# A helical minibinder on an AsnC/Lrp ligand-binding domain

The surface this binder covers is mostly helical and largely hydrophobic, with polar and charged side chains scattered among its isoleucines, leucines and aromatic rings. It belongs to a Burkholderiales protein containing the ligand-binding domain of AsnC/Lrp transcription regulators.

Target sequence: MITPNKFISFDQSVLAKLPALQIDKKTIGIHDLYMTVSGEFENIDEFIYALDVLYILNEVNVDFDLRTVTYVD

Starting binder, 72 residues: PTPEEERREEELELLDIILLFMLAQKLKELGISLEKALKTLLVALPKIMKAKNVEEAEEVYEELKKEIEAMQ

In silico complex, binder last:
């Protein structure tokens, strides 16, 4: 069980970490992105959920063939 | 681990990520509210990530997709 601050749910904890996904590249491989920012996340599950949040918010696009993330201007 | 095992593990992890993004895309297409979409993905995440192989992951995805389509 992930135990963030006991008054903060998992999804709220991940939302607080979204700024860590803002990098100085327009496009990056998903694996490379994780390796770049992994220190900010407890595990890959948090990273994936955070990236899903950005996708829902239209902050990134994902190329499933190239396995890349592209940031939306 | 052997090079073949490393490739399969990487492919399964990438498949899980892709399936979760496809569910997110479906939620966006159906106009599901932000809050409900995020909660749905939070529930979907462990179900997809626990899949032991490609077939199981795709079966879980199809079930979740049907549940999302039934929301509205």
């Amino acid at each position: 069980m992930i135990t963030p601050n006991k008054f903060i749910s998992f999804d709220q904890s991940v939302l607080a970490k979204l700024p860590a996904l803002q990098i100085d590249k327009k496009t990056i491989g998903i694996h490379d992105l994780y390796m770049t920012v992994s220190g900010e996340f407890e595990n890959i599950d948090e990273f994936i959920y955070a990236l899903d949040v950005l996708y829902i918010l239209n902050e990134v696009n994902v190329d499933f063939d190239l396995r890349t993330v592209t940031y939306v201007d | 681990p052997t090079p073949e095992e490393e490739r399969r593990e990487e492919e399964l992890e990438l498949l899980d990520i892709i399936l979760l993004f496809m569910l997110a895309q479906k939620l966006k297409e159906l106009g599901i509210s932000l809050e409900k979409a995020l909660k749905t993905l939070l529930v979907a995440l462990p179900k997809i990530m626990k899949a032991k192989n490609v077939e199981e992951a795709e079966e879980v995805y199809e079930e979740l997709k049907k549940e999302i389509e039934a929301m509205q």

The binder's first helix lies across target Ile30, Ile48, Tyr55 and Phe64, while its second runs past target Ile56, Tyr49 and Phe10. All structures and outcomes here are model predictions, so experiments might tell a different story. Each variant mutates the running best binder and is compared with it.

## Along the second helix

What does Leu42→Val + Leu45→Glu do to the starting design? The pair is expected to hurt. The original Leu42 rests on target Phe10, Asp11 and Tyr49, and Leu45 on target Asp45 and Ile48, but the variant cannot be placed reliably. Valine may be too short, or glutamate may be repelled by target Asp45.

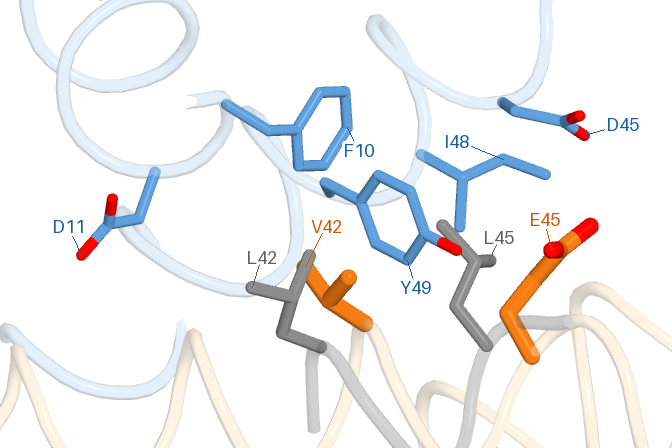
Leu42→Val + Leu45→Glu beside target Phe10, Asp45, Ile48 and Tyr49, with old side chains gray, new ones orange and target residues blue. Only one of the repeated predictions is pictured each time, with dashes for its possible hydrogen bonds; the description keeps to bonds found in a majority of the models.

How about Ile32→Phe + Leu34→Pro, where the loop enters the second helix? This is a far better predicted binder and becomes the running best. Position 32 makes no lasting contact either way, and proline only grazes target Ile56 and Leu57, where leucine sat against Leu57. Elsewhere, binder Leu20, Met22 and Ala37 gain contacts with target Ile48, Phe64 and Ile56, respectively. The helices may settle more snugly, though neither mutation can be credited alone.

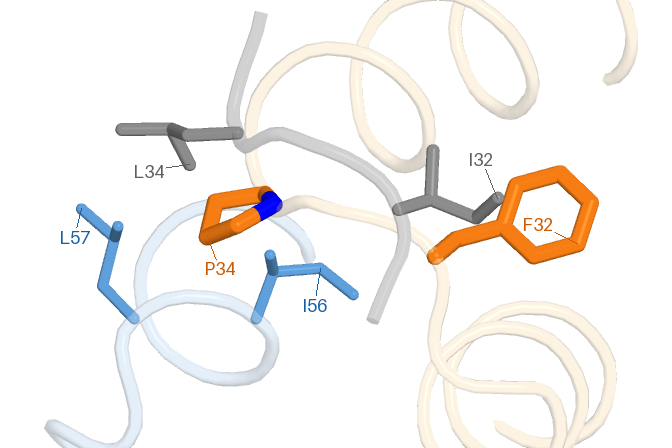
Ile32→Phe + Leu34→Pro with target Ile56 and Leu57.

What follows from Leu45→Met? The predicted effect is negative. Methionine keeps leucine's current target partners, Phe10, Asp45 and Ile48, and adds Tyr49. However, the backbone of binder Leu38 loses its hydrogen bond to that tyrosine, suggesting that the longer side chain disturbs it.

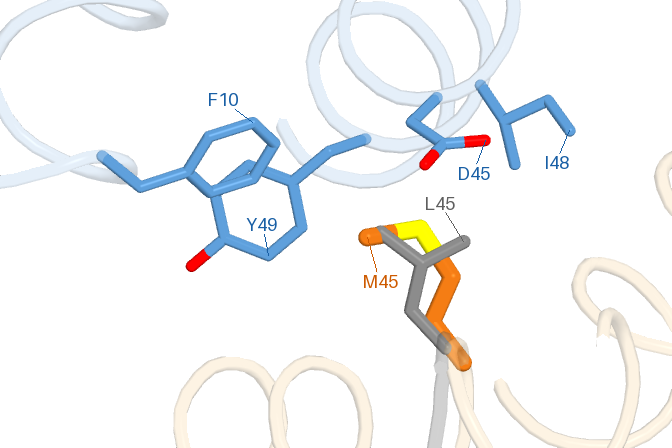
Leu45→Met with target Phe10, Asp45, Ile48 and Tyr49.

## The face of the first helix

How does Leu14→Ile fare? It is predicted to be neutral and is not kept. Leucine brushes target Ile30 and Arg67, whereas isoleucine settles against Arg67. Binder Met22 meanwhile loses target Phe64, so gain and loss may cancel.

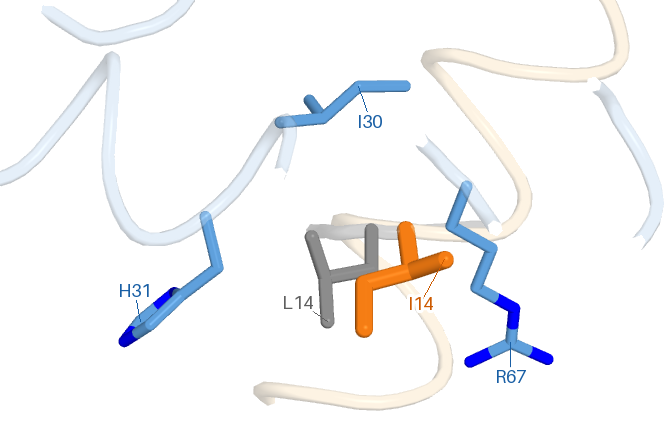
Leu14→Ile with target Ile30, His31 and Arg67.

Two turns along, what does Met22→Asn do? It is predicted to be deleterious. Methionine lies against target Phe64, which asparagine hardly reaches. A short polar amide is probably a poor cover for an aromatic ring.

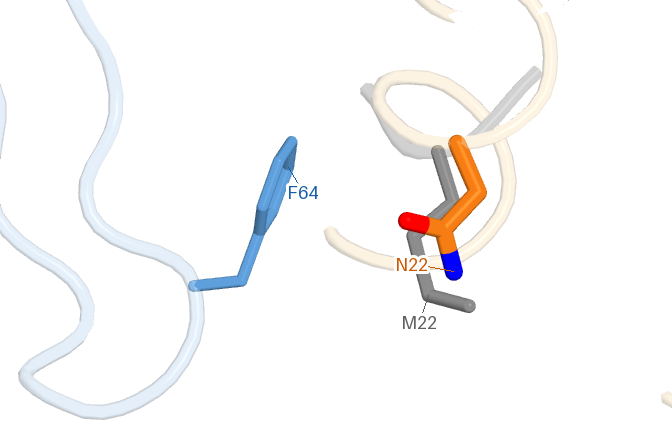
Met22→Asn with target Phe64.

What should we expect of Ile18→Met + Ala24→Phe? The pair is predicted to be severely damaging. In the running best, Ile18 meets target Phe64 and Ala24 nestles against target Tyr55 and Ile56, while the variant has no dependable bound structure. A ring replacing a methyl group may force the surfaces apart, although position 18 could contribute.

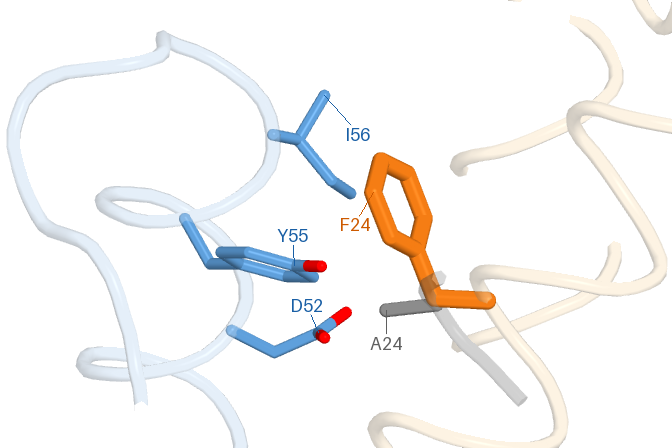
Ala24→Phe with target Asp52, Tyr55 and Ile56.

And Leu20→Met? It is expected to help greatly and is carried forward. Both side chains lie against target Ile48, so the contacts do not explain the gain. Flexible, unbranched methionine may simply fit that spot more comfortably.

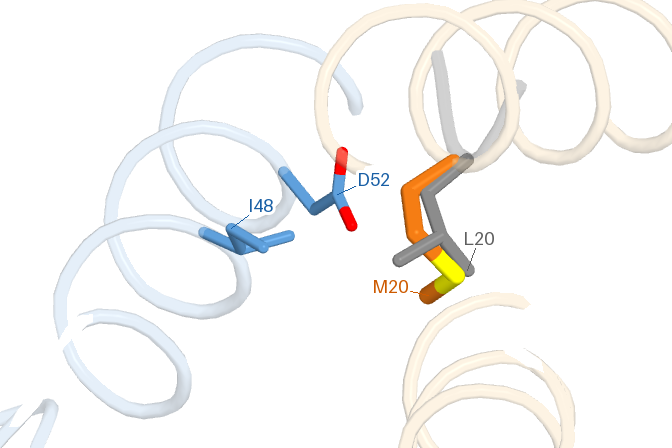
Leu20→Met with target Ile48 and Asp52.

Where does Leu14→Trp + Pro34→Glu take us? This variant is a poorer predicted binder. Tryptophan adds target His31 to leucine's current partners, Ile30 and Arg67. Glutamate presses closer than proline to target Ile56 and Leu57, and binder Met20 gains target Asp52. Yet binder Ile18, Phe21 and Met22 lose target Arg67, Ile30 and Phe64, respectively. The bulky ring may shift the first helix, or the charge may sit badly among hydrophobic neighbors.

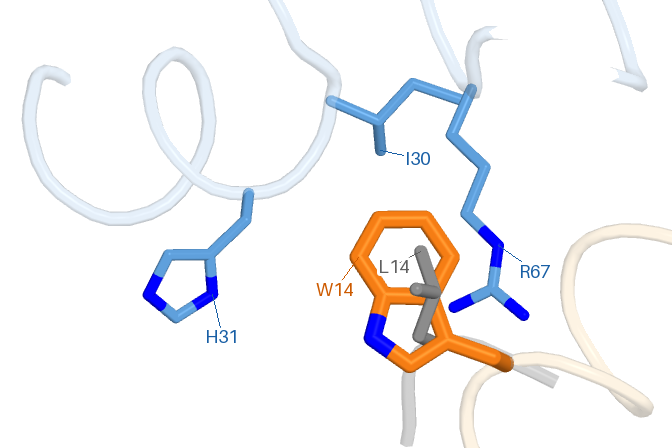
Leu14→Trp with target Ile30, His31 and Arg67.

What about Leu14→Met at the same position? It is predicted to be beneficial and joins the running best. Methionine keeps target Ile30 and Arg67 and reaches His31, although binder Ile18 loses Arg67. Tryptophan touches the same residues, so methionine may offer that reach with less crowding, but the accompanying Pro34→Glu clouds the comparison.

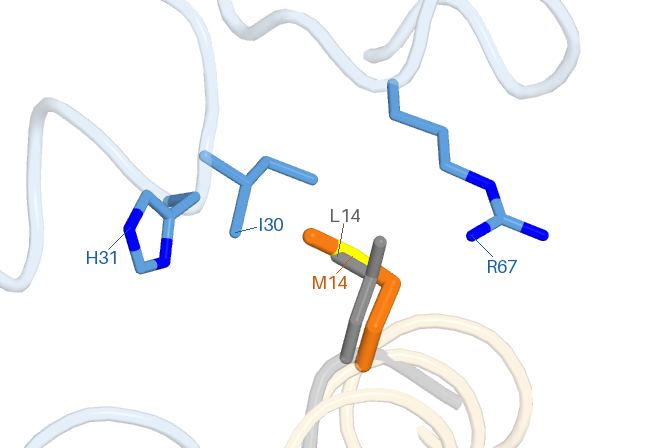
Leu14→Met with target Ile30, His31 and Arg67.

What happens with Ala24→Leu? The predicted effect is strongly negative. Alanine's fit against target Tyr55 and Ile56 gives way to a complex that cannot be modelled with confidence. As the mutation comes alone, it suggests there is room here only for a small side chain.

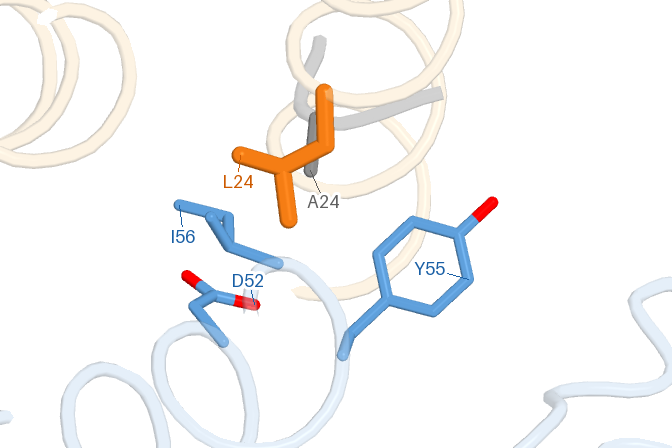
Ala24→Leu with target Asp52, Tyr55 and Ile56.

How does Glu13→Lys + Phe21→Leu compare? The pair is predicted to be advantageous, and both mutations are kept. Lysine touches target Ile44 as glutamate does. Leucine gives up target Ile30 but retains Leu51, Tyr55, Val62 and Phe64. Binder Ile17 gains target Ile44 and Phe47, and binder Ile18 recovers target Arg67. A smaller residue at 21 may let the helix sit closer, though the charge reversal could matter too.

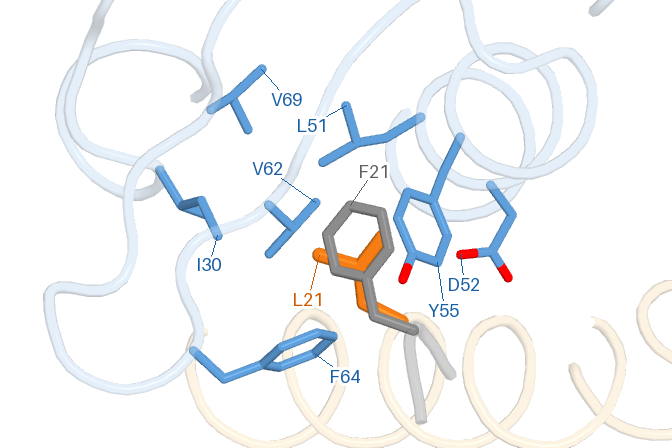
Phe21→Leu with target Ile30, Leu51, Tyr55, Val62 and Phe64.

## Across both helices and out to the rim

What comes of Ala24→Lys + Ala37→Phe, one mutation in each helix? Together they are expected to hurt badly. Both alanines touch target Ile56, with Ala24 also against target Tyr55, and the variant finds no convincing placement. Crowding is a likely cause, consistent with the other enlargements at 24, but the share of position 37 is unknown.

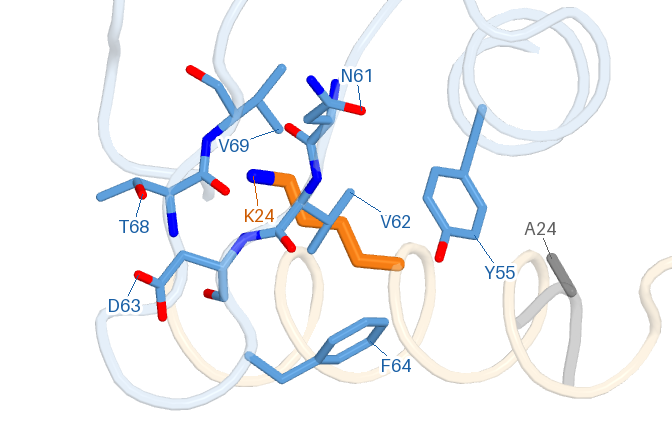
Ala24→Lys, overlaid on the earlier design's pose, with target Tyr55, Val62 and Phe64.

Earlier in the first helix, what does Glu10→Pro do? It is predicted to be tolerated, with no real gain, and is left behind. Glutamate only skims target His31, and proline has no steady partner. Proline often disrupts helices, but any distortion here may be too peripheral to matter.

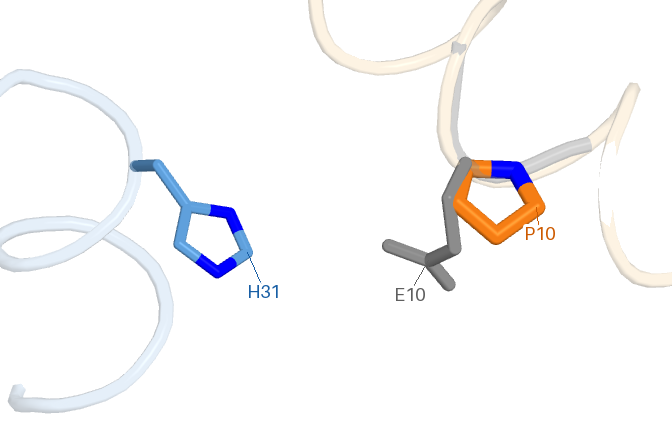
Glu10→Pro with target His31.

What about exchanging isomers with Ile17→Leu? The predicted effect is neutral, and isoleucine stays. Leucine keeps target Ile30, Phe47 and Ile48 while trading Ile44 for Leu51, and binder Met14 loses target Ile30 and Arg67. This hydrophobic patch seems to accept either shape.

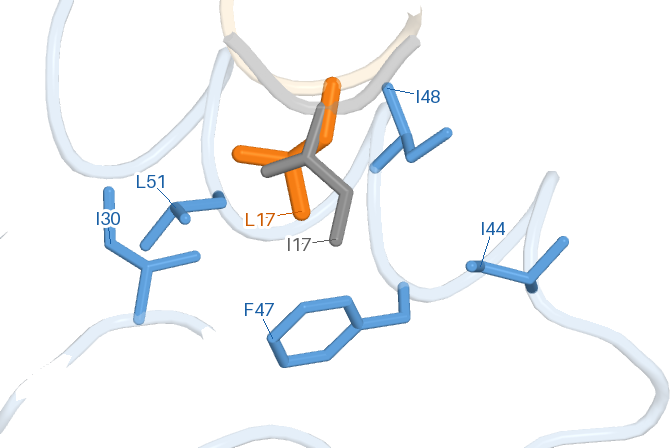
Ile17→Leu with target Ile30, Ile44, Phe47, Ile48 and Leu51.

How does the second helix take Leu38→Arg + Leu41→Lys? The result is a far poorer predicted binder, with no trustworthy bound arrangement. Binder Leu38 covers target Val53 and Ile56 while its backbone hydrogen-bonds to target Tyr49, and binder Leu41 covers target Asp52 and Ile56. Even with that aspartate nearby, burying long charged side chains probably costs more than a salt bridge could repay.

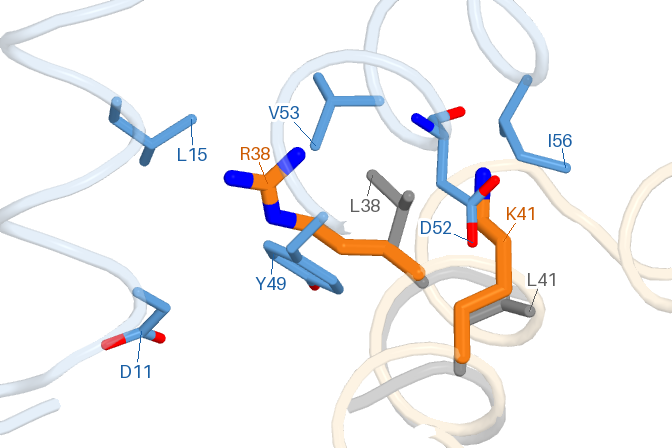
Leu38→Arg + Leu41→Lys, overlaid on the earlier design's pose, with target Tyr49, Asp52, Val53 and Ile56.

Near the amino terminus, what is the effect of Thr2→Ser + Glu9→Arg? The pair is predicted to be neutral and is not adopted. Neither position holds a contact with the target before or after, which probably explains the indifference.

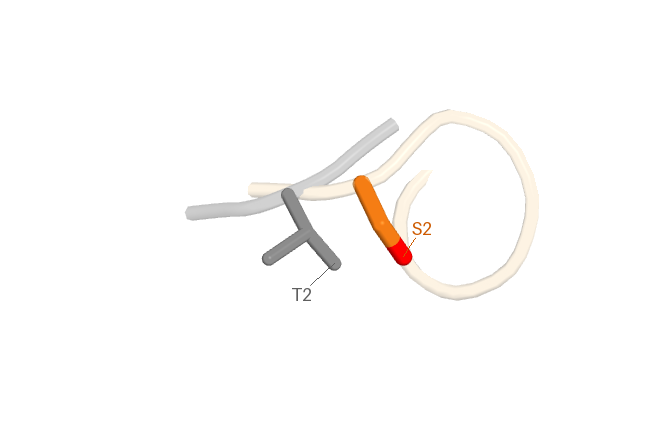
Thr2→Ser, with no target residue near enough to draw.

## The whole interface

The overall best design carries Glu13→Lys + Leu14→Met + Leu20→Met + Phe21→Leu + Ile32→Phe + Leu34→Pro. It is a far better predicted binder than the start, and its interface is modelled with confidence.

Its sequence: PTPEEERREEELKMLDIILMLMLAQKLKELGFSPEKALKTLLVALPKIMKAKNVEEAEEVYEELKKEIEAMQ

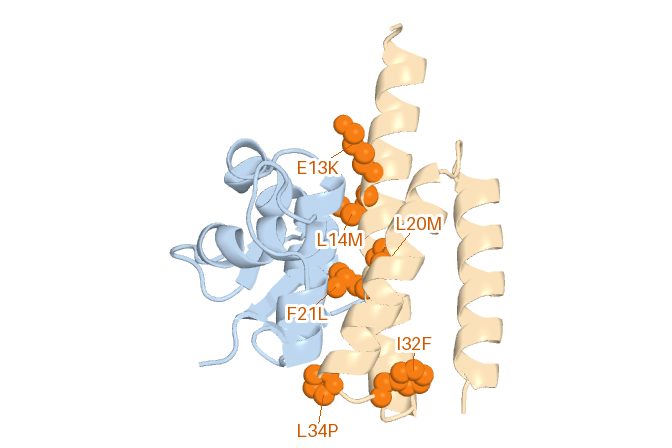
The final complex, with the target pale blue, the binder pale orange and side chains that differ from the start as orange spheres.

So what does this target want? The predictions favor two helices presenting a mostly aliphatic face. On the first, binder position 17 takes isoleucine or leucine against target Ile30, Phe47 and Ile48. Binder Leu21, introduced alongside Lys13, covers target Leu51, Tyr55, Val62 and Phe64. Methionine is favored at binder positions 14, 20 and 22, facing target His31, Ile48 and Phe64, respectively. Binder Lys28, never varied, hydrogen-bonds to target Asn58 and the backbone of target Tyr55.

Leading into the second helix, binder Phe32 and Pro34 are favored as a pair. Leucines at 38, 41, 42 and 45 then span the target from Ile56 to Phe10, with the backbone of binder Leu38 bonded to target Tyr49. Where both helices meet target Ile56, the predictions favor alanine at binder position 24 and, less certainly, 37. They argue against bulk at 24, a short polar residue at 22, methionine at 45, and charges in place of the second helix's interface leucines.